Designing a minibinder for a hemerythrin-like protein

The surface this binder covers is mostly helical: a hydrophobic patch bordered by acidic side chains, with a loop near the C-terminus off to one side. It belongs to a hemerythrin-like domain-containing protein from Pseudomonadota. The structures here are computed rather than measured, so read every effect on binding as a prediction.

The target sequence: MKNLIWTDNLNTGIDVIDNQHKRIVDYINKLYHVHNNNAGKVAMKDVIDELVDYTLTHFAFEEGMLDDYHYARLDEHKALHEQFAAQVRELRDRFDASESASVELNNLMVTWLFNHILHEDAKYVPVVPKSKH

The starting minibinder, 92 residues long: QEELTEEEKDAEFLRRFLYRFAQALRYYMFDMPREEVDREFDAIGVALLQNPNIPPERLERIARRLAEFAERKPHFPLEESIEQLREQRRQQ

Computed backbone of the complex, before any changes:
């Protein structure tokens, strides 16, 4: 089970997106915490559902934003989200029968999210105006 | 043509964003059991697409309804997130 630490290179400069990414990281780390404290299956399932539901809603929000800005690679970006959602859905469904699915989900979320933000989300940054402070 | 007021720009943005967000959210709602979810999303889509002058209060009701789908556990602040996106868009 892995903890994910926010680093500045994960910031897109788009405040609403960065806030949502940070919330996903918070849920990943909550799953790590609940697991290491032996909080039980019900607590684990609640965090898994929060993590999955938040992440998928974030995908819908991000895709809506990118469509509004006419991101040329939106279909490719959606396909990556859909492939990842299928993997996440399978692991969530398996958790009821096998609690080891939570470790698999945590590892998948940490690896995929980090690489997706750094490599795929970075591609749309030029077409979306950065937030001004 | 005539330049839209800030209020008109906000409403047009919200109408378009809610349409696009609803269509994307529909792809991800795989743990909802039923055809009634599809019917509701179709109705939302029709309302947003066919009413370019849709009243702001109706847009707010649609946003709250979509937030209910998104916040099956109350942890995704959709309306606040939309406001952040709206503010960022204005900086263009």
């Amino acid at each position: 089970m892995k903890n994910l630490i926010w680093t500045d290179n994960l910031n897109t400069g788009i405040d609403v997106i960065d806030n949502q990414h940070k919330r996903i990281v918070d849920y990943i780390n909550k799953l790590y915490h609940v697991h290491n404290n032996n909080a039980g299956k019900v607590a684990m399932k609640d965090v898994i559902d929060e993590l999955v539901d938040y992440t998928l809603t974030h995908f819908a929000f991000e895709e809506g934003m990118l469509d509004d800005y006419h991101y040329a690679r939106l279909d490719e970006h959606k396909a990556l989200h859909e492939q990842f959602a299928a993997q996440v859905r399978e692991l969530r469904d398996r958790f009821d029968a096998s609690e080891s699915a939570s470790v698999e989900l945590n590892n998948l979320m940490v690896t995929w999210l980090f690489n997706h933000i750094l490599h795929e989300d970075a591609k749309y940054v030029p077409v979306v105006p950065k937030s001004k402070h | 043509q005539e330049e839209l007021t800030e209020e008109e720009k906000d409403a047009e943005f919200l109408r378009r964003f809610l349409y696009r967000f609803a269509q994307a959210l529909r792809y991800y709602m795989f743990d909802m059991p039923r055809e009634e979810v599809d019917r509701e999303f179709d109705a939302i889509g029709v309302a947003l697409l066919q009413n370019p002058n849709i009243p702001p209060e109706r847009l707010e009701r649609i946003a709250r309804r979509l937030a209910e789908f998104a916040e099956r556990k109350p942890h995704f602040p959709l309306e606040e997130s939309i406001e952040q996106l709206r503010e960022q868009r204005r900086q263009q």

Target F61 is the hub of the interface, contacted by the binder's F17 and F21 from helix 1, F76 from a loop, and L78, S81 and L85 from helix 5. Binder Y28 lies across a neighboring patch and hydrogen bonds to target E63, while binder R16, R20 and R89 form salt bridges with the target's D67 or D68. Each mutant is made from the running best and compared with it.

The first mutant, F21W+K73Q+R89M, is predicted to weaken binding greatly. The model finds no reliable bound arrangement, so only the old contacts offer clues. Binder F21 rests on target T57, A60 and F61, where tryptophan may be too bulky, and methionine cannot replace the salt bridge from binder R89 to target D68. Binder K73 has no consistent contact to lose.

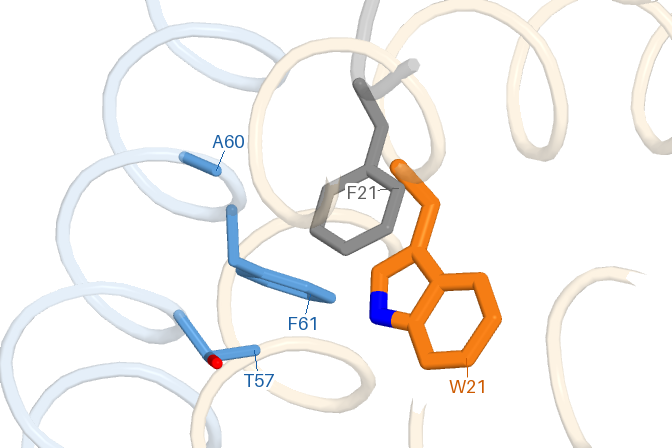
F21W overlaid on the earlier pose, with the old side chain gray, the new one orange, and target T57, A60 and F61 blue. Throughout, dashed lines are the polar contacts of just the one model drawn; a bond that most other predictions lack is treated as absent in the text.

Under A24R+D31Y+P74F, predicted affinity moves sharply upward. In helix 1, A24 touches only target A60; arginine keeps that contact and forms salt bridges with target E63 and E82, which plausibly outweigh its closeness to the target's positive K78. The other two positions previously had no steady partner. Now loop residue Y31 lies against target A85, A86 and R89, and F74 in helix 4 meets target D53. The credit cannot be divided, and all three changes carry forward as the running best.

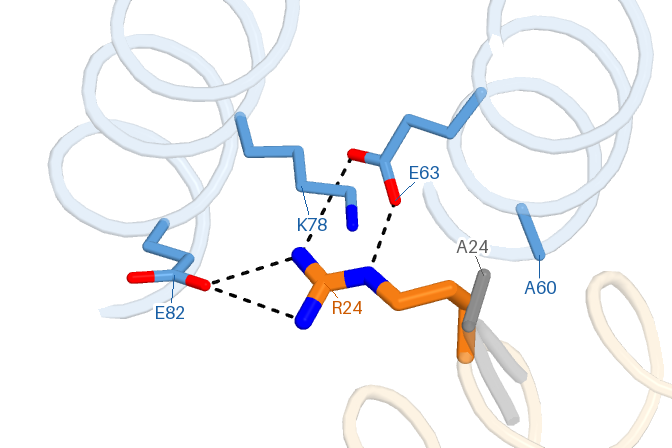
A24R with target A60, E63, K78 and E82.

In silico, F13N+R24E+F74N should lower affinity substantially. No dependable complex emerges. Glutamate at binder position 24 would face target E63 and E82, probably turning attraction into repulsion. The two asparagines also remove aromatic rings that rest on target D68 and D53, so the charge reversal may not act alone.

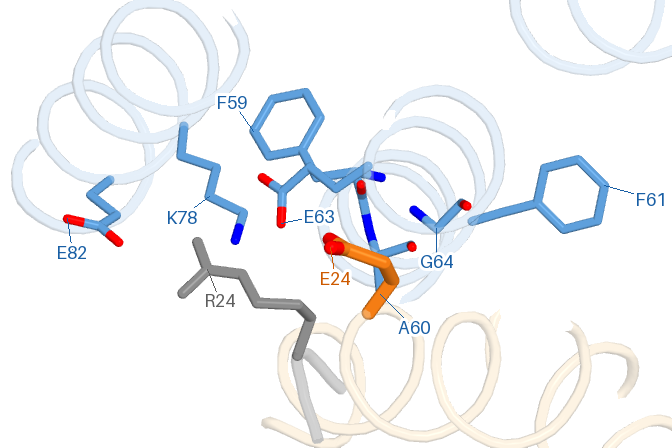
R24E overlaid on the earlier pose, near target E63, K78 and E82.

With H75P+Q88R+Q91R, the modeled association seems to deteriorate badly, leaving the binder's placement uncertain. In helix 5, Q88 and Q91 hydrogen bond to the backbone of target P129 and K132, and two arginines may be unwelcome beside that lysine-bearing loop. Binder H75 only grazes the target, but proline could distort the loop that holds its neighbor F76.

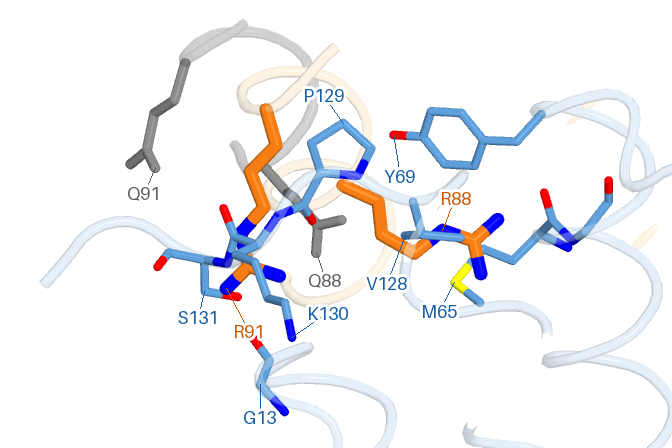
Q88R and Q91R overlaid on the earlier pose, near target Y69, P129, K130 and S131.

The F30R+M32Y+Q84E mutant is expected to engage the target far less strongly than the running best does, and it has no convincing bound structure. Binder loop residue M32 fits against target D53 and L56, where a rigid tyrosine might not. Q84E puts a charge beside the target's hydrophobic V16. Binder F30 bonds to target R89 through its backbone, which arginine could also do.

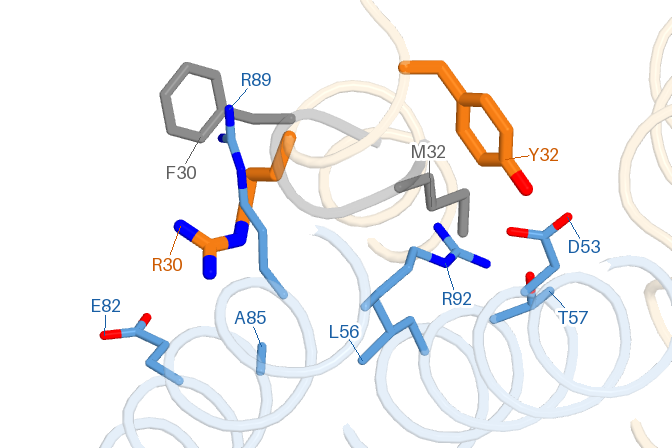
M32Y and F30R overlaid on the earlier pose, near target D53, L56 and R89.

F21L+Q84L+Q88G weakens predicted binding by a wide margin. The binder shifts, and its L21 keeps target T57 but loses A60 and F61, suggesting that leucine cannot cover what the ring did. Binder G88 gives up the hydrogen bond to target P129 and just brushes that loop, while L84 still meets target V16. New contacts with target Y27 and R89 apparently do not compensate.

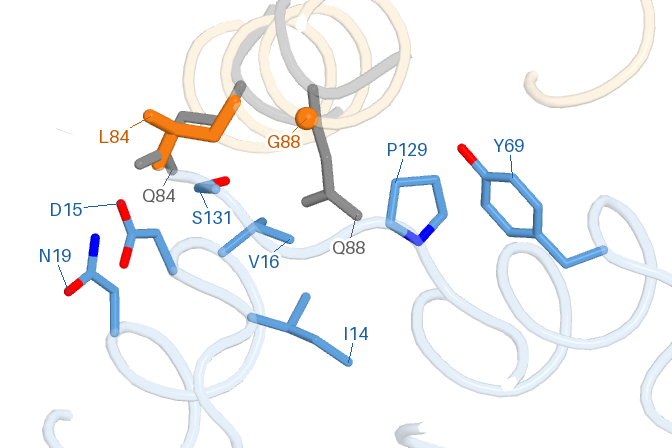
Q88G and Q84L with target V16, P129 and S131.

Under L25S+M32A+I82T, computed affinity falls steeply, and the binder cannot be placed with confidence. All three changes trim hydrophobic side chains: binder L25 sits on target T57, M32 on target D53 and L56, and I82 at the fringe of target F61. Losing that much nonpolar surface may loosen the interface, the binder's own fold, or both.

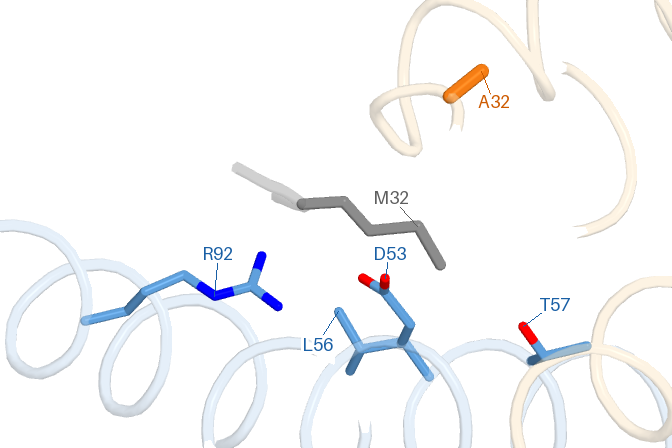
M32A overlaid on the earlier pose, near target D53, L56, T57 and R92.

In silico, Y19F+F30R+Q84A should leave affinity about the same. Binder position 19 has no lasting contact either way, R30 keeps the backbone hydrogen bond to target R89, and A84 still touches target V16. Since F30R is tolerated here, M32Y or Q84E looks the likelier cause of the earlier loss. The running best stays as it is.

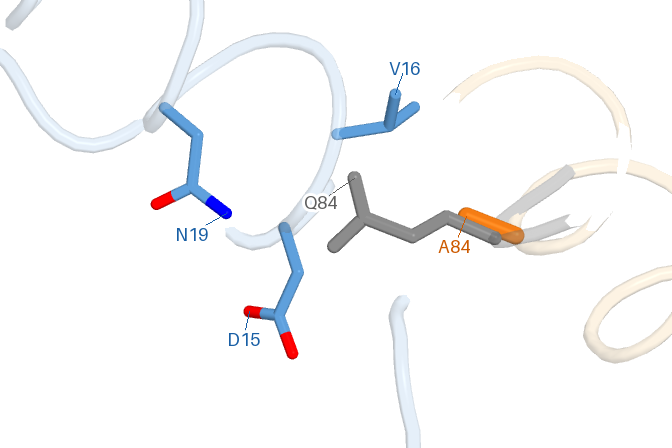
Q84A with target D15, V16 and N19.

With R16L+E35D+F74L, the predicted association seems to hold roughly steady. Binder R16 only skims target D68 in the running best, so little is lost, and position 35 in helix 2 has no regular partner. Binder L74 rests on target D53 as phenylalanine does, suggesting that this contact does not require a ring. These changes are not kept.

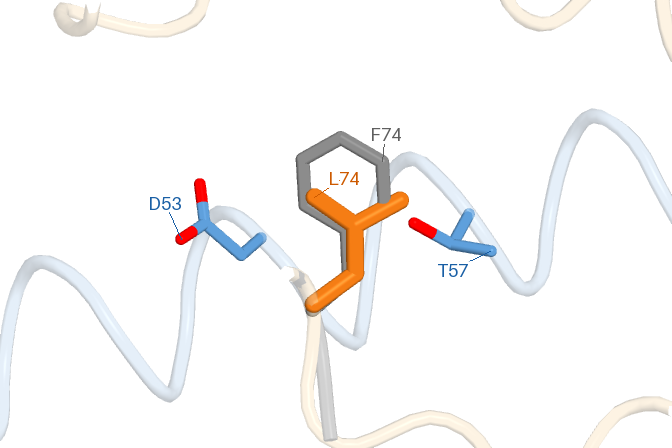
F74L with target D53 and T57.

The E35I+K73R+P77M mutant is predicted to bind much less strongly than the running best, with no trustworthy docked structure. The contacts do not explain this, since binder K73 and P77 scarcely reach target D53 and Y54. One possibility is that the proline helps shape the loop presenting binder F76.

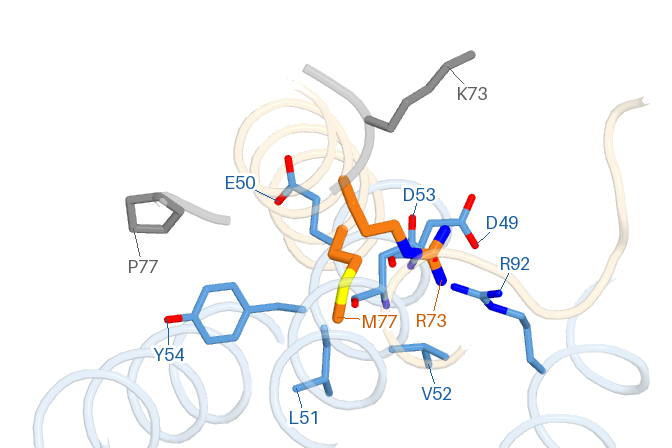
K73R and P77M overlaid on the earlier pose, near target E50, D53 and Y54.

P33Y+F76S+Q92D severely weakens computed binding, and no clear binding mode remains. Binder F76 nestles among target Q20, Y54, T57, H58 and F61, a pocket that a small, polar serine would leave mostly empty. That is the likeliest cause, though binder P33's contact with target R92 and binder Q92's hydrogen bond to target Y69 are also at stake.

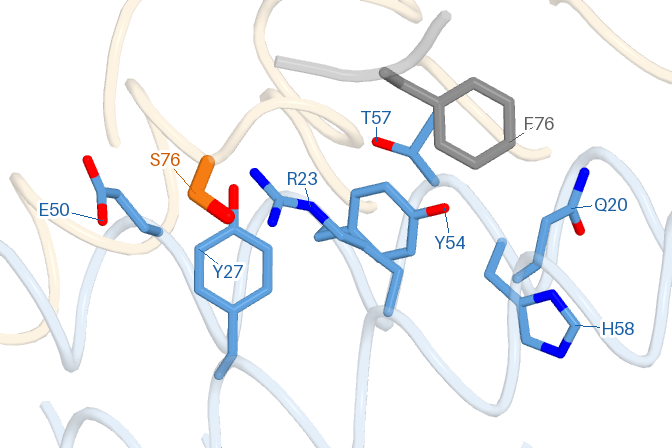
F76S overlaid on the earlier pose, near target Q20, Y54, T57 and H58.

Under Y28W+Y31I+F74D, predicted affinity drops a long way, and the model cannot settle on a complex. Binder Y28 fits among target L56, F59, A60, H81 and A85 while bonding to E63; tryptophan is larger and lacks its hydroxyl. Y31I removes another ring from the interface, and F74D would set a negative charge against target D53. Any of these could hurt.

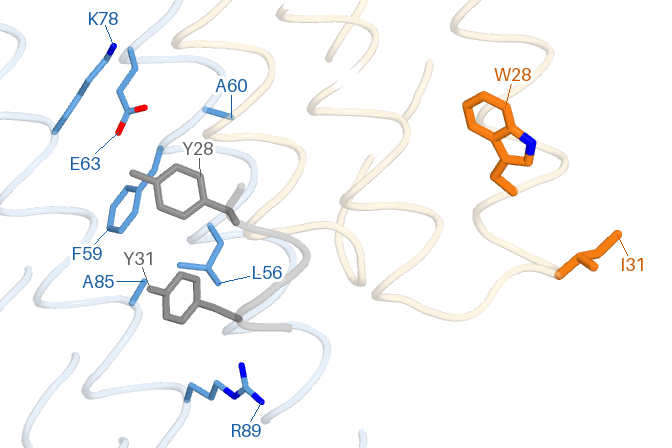
Y28W and Y31I overlaid on the earlier pose, near target L56, E63, A85 and R89.

In silico, F30W+F76L+Q91H should lower affinity considerably. Binder L76 no longer engages the target pocket around Y54 and H58, hinting that hydrophobicity alone is not enough there. Binder H91 lets go of target K132, and W30 leans on target A85 in place of the backbone bond to target R89. Elsewhere, binder R24 loses its salt bridge to target E82.

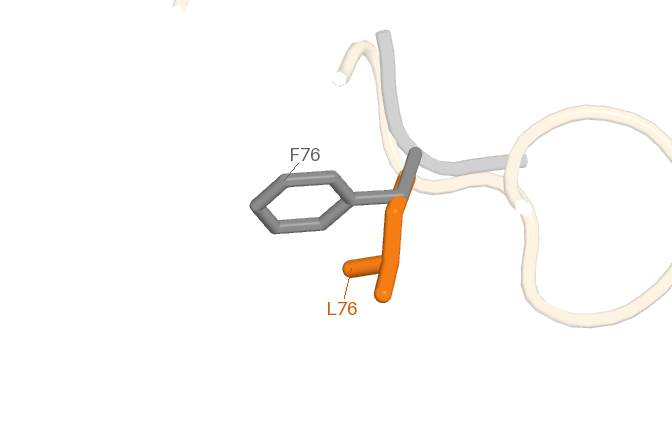
F76L, with the old binder overlaid on the new pose and no target residue near enough to draw.

With A63K+S81A+Q88L, the modeled association seems to improve. In helix 5, A81 gives up serine's hydrogen bond to target Q20 but stays against F61, and L88 trades a bond to the backbone of target P129 for packing on P129 and S131. Nonpolar side chains may suit the phenylalanine and proline rings well enough to offset those bonds, and another lost between binder Q92 and target Y69. K63 in helix 4 makes no steady contact. All three changes enter the running best.

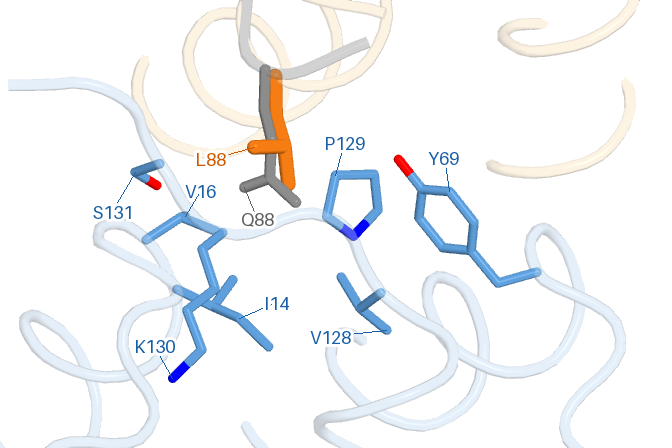
Q88L with target Y69, V128, P129 and S131.

The F17Y+Y28H+F76M mutant is expected to engage the target far less strongly than this running best. Binder H28 keeps only target L56, losing the rest of tyrosine's patch and the hydrogen bond to E63. By contrast, binder M76 reaches the same pocket residues as phenylalanine, and Y17 keeps its packing while adding a bond to the backbone of target F61. That makes Y28H the leading suspect, although binder Q91 also loses target K132.

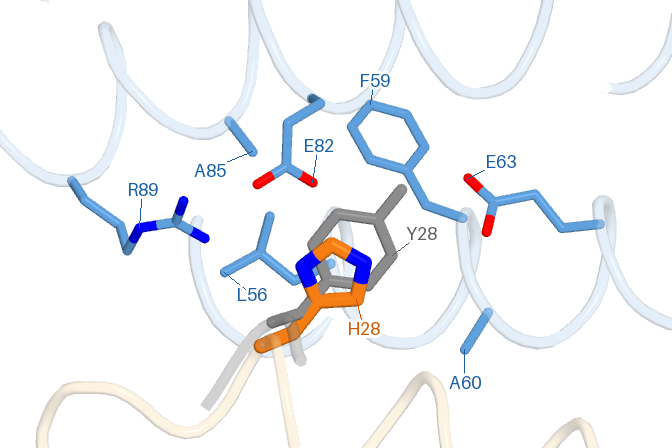
Y28H with target L56, F59, A60, E63 and A85.

F17Y+Q84F+R89K greatly weakens predicted binding, with no reliable complex to inspect. Binder F17 lies close against target F61 and G64, where an added hydroxyl may be awkward; its return here means F17Y cannot be cleared in the previous mutant. Binder F84 might also crowd target V16, and lysine may not reproduce the salt bridge from binder R89 to target D68.

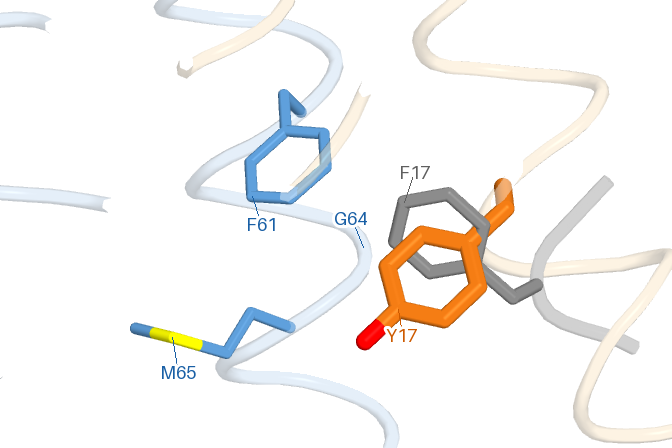
F17Y overlaid on the earlier pose, near target F61, G64 and M65.

The best design overall is the starting binder with A24R+D31Y+A63K+P74F+S81A+Q88L. Its interface is modeled with confidence, and it is predicted to bind far better than the start.

Its sequence: QEELTEEEKDAEFLRRFLYRFAQRLRYYMFYMPREEVDREFDAIGVALLQNPNIPPERLERIKRRLAEFAERKFHFPLEEAIEQLRELRRQQ

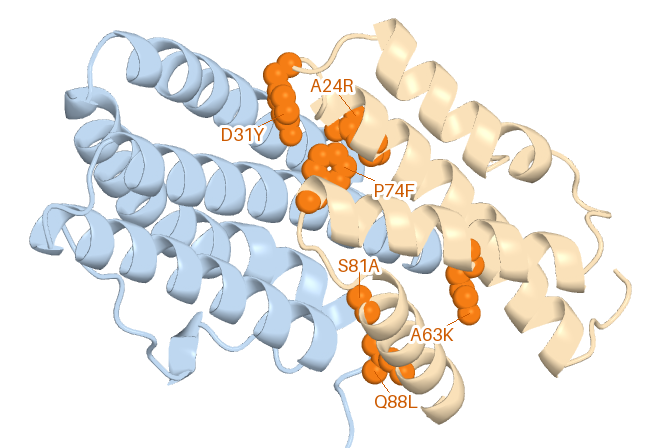
The final complex, with the target pale blue, the binder pale orange, and side chains that differ from the start as orange spheres.

For this target, the predictions favor an aromatic core on the binder: F17 and F21 against target F61, F76 in the pocket by target Y54 and H58, and Y28 spanning its patch with a hydrogen bond to target E63. They favor nonpolar side chains along helix 5, with L78, A81 and L85 on target F61 and L88 on target P129. The acidic border suits arginine, with binder R20 paired to target D67, R89 to target D68, and R24 to target E63 and E82. Binder Y31 also belongs to the favored set, though its partners vary, ending as target D53 and R92.

The edges look more forgiving, accepting leucine at binder position 74, arginine at 30 and alanine at 84. Because the changes come in groups, any rule for a single position is an inference. Still, the predictions argue against resizing the core aromatics, stripping the hydrophobic side chains around them, placing acids opposite target D53, E63 or E82, and adding positive charge beside the target's C-terminal loop.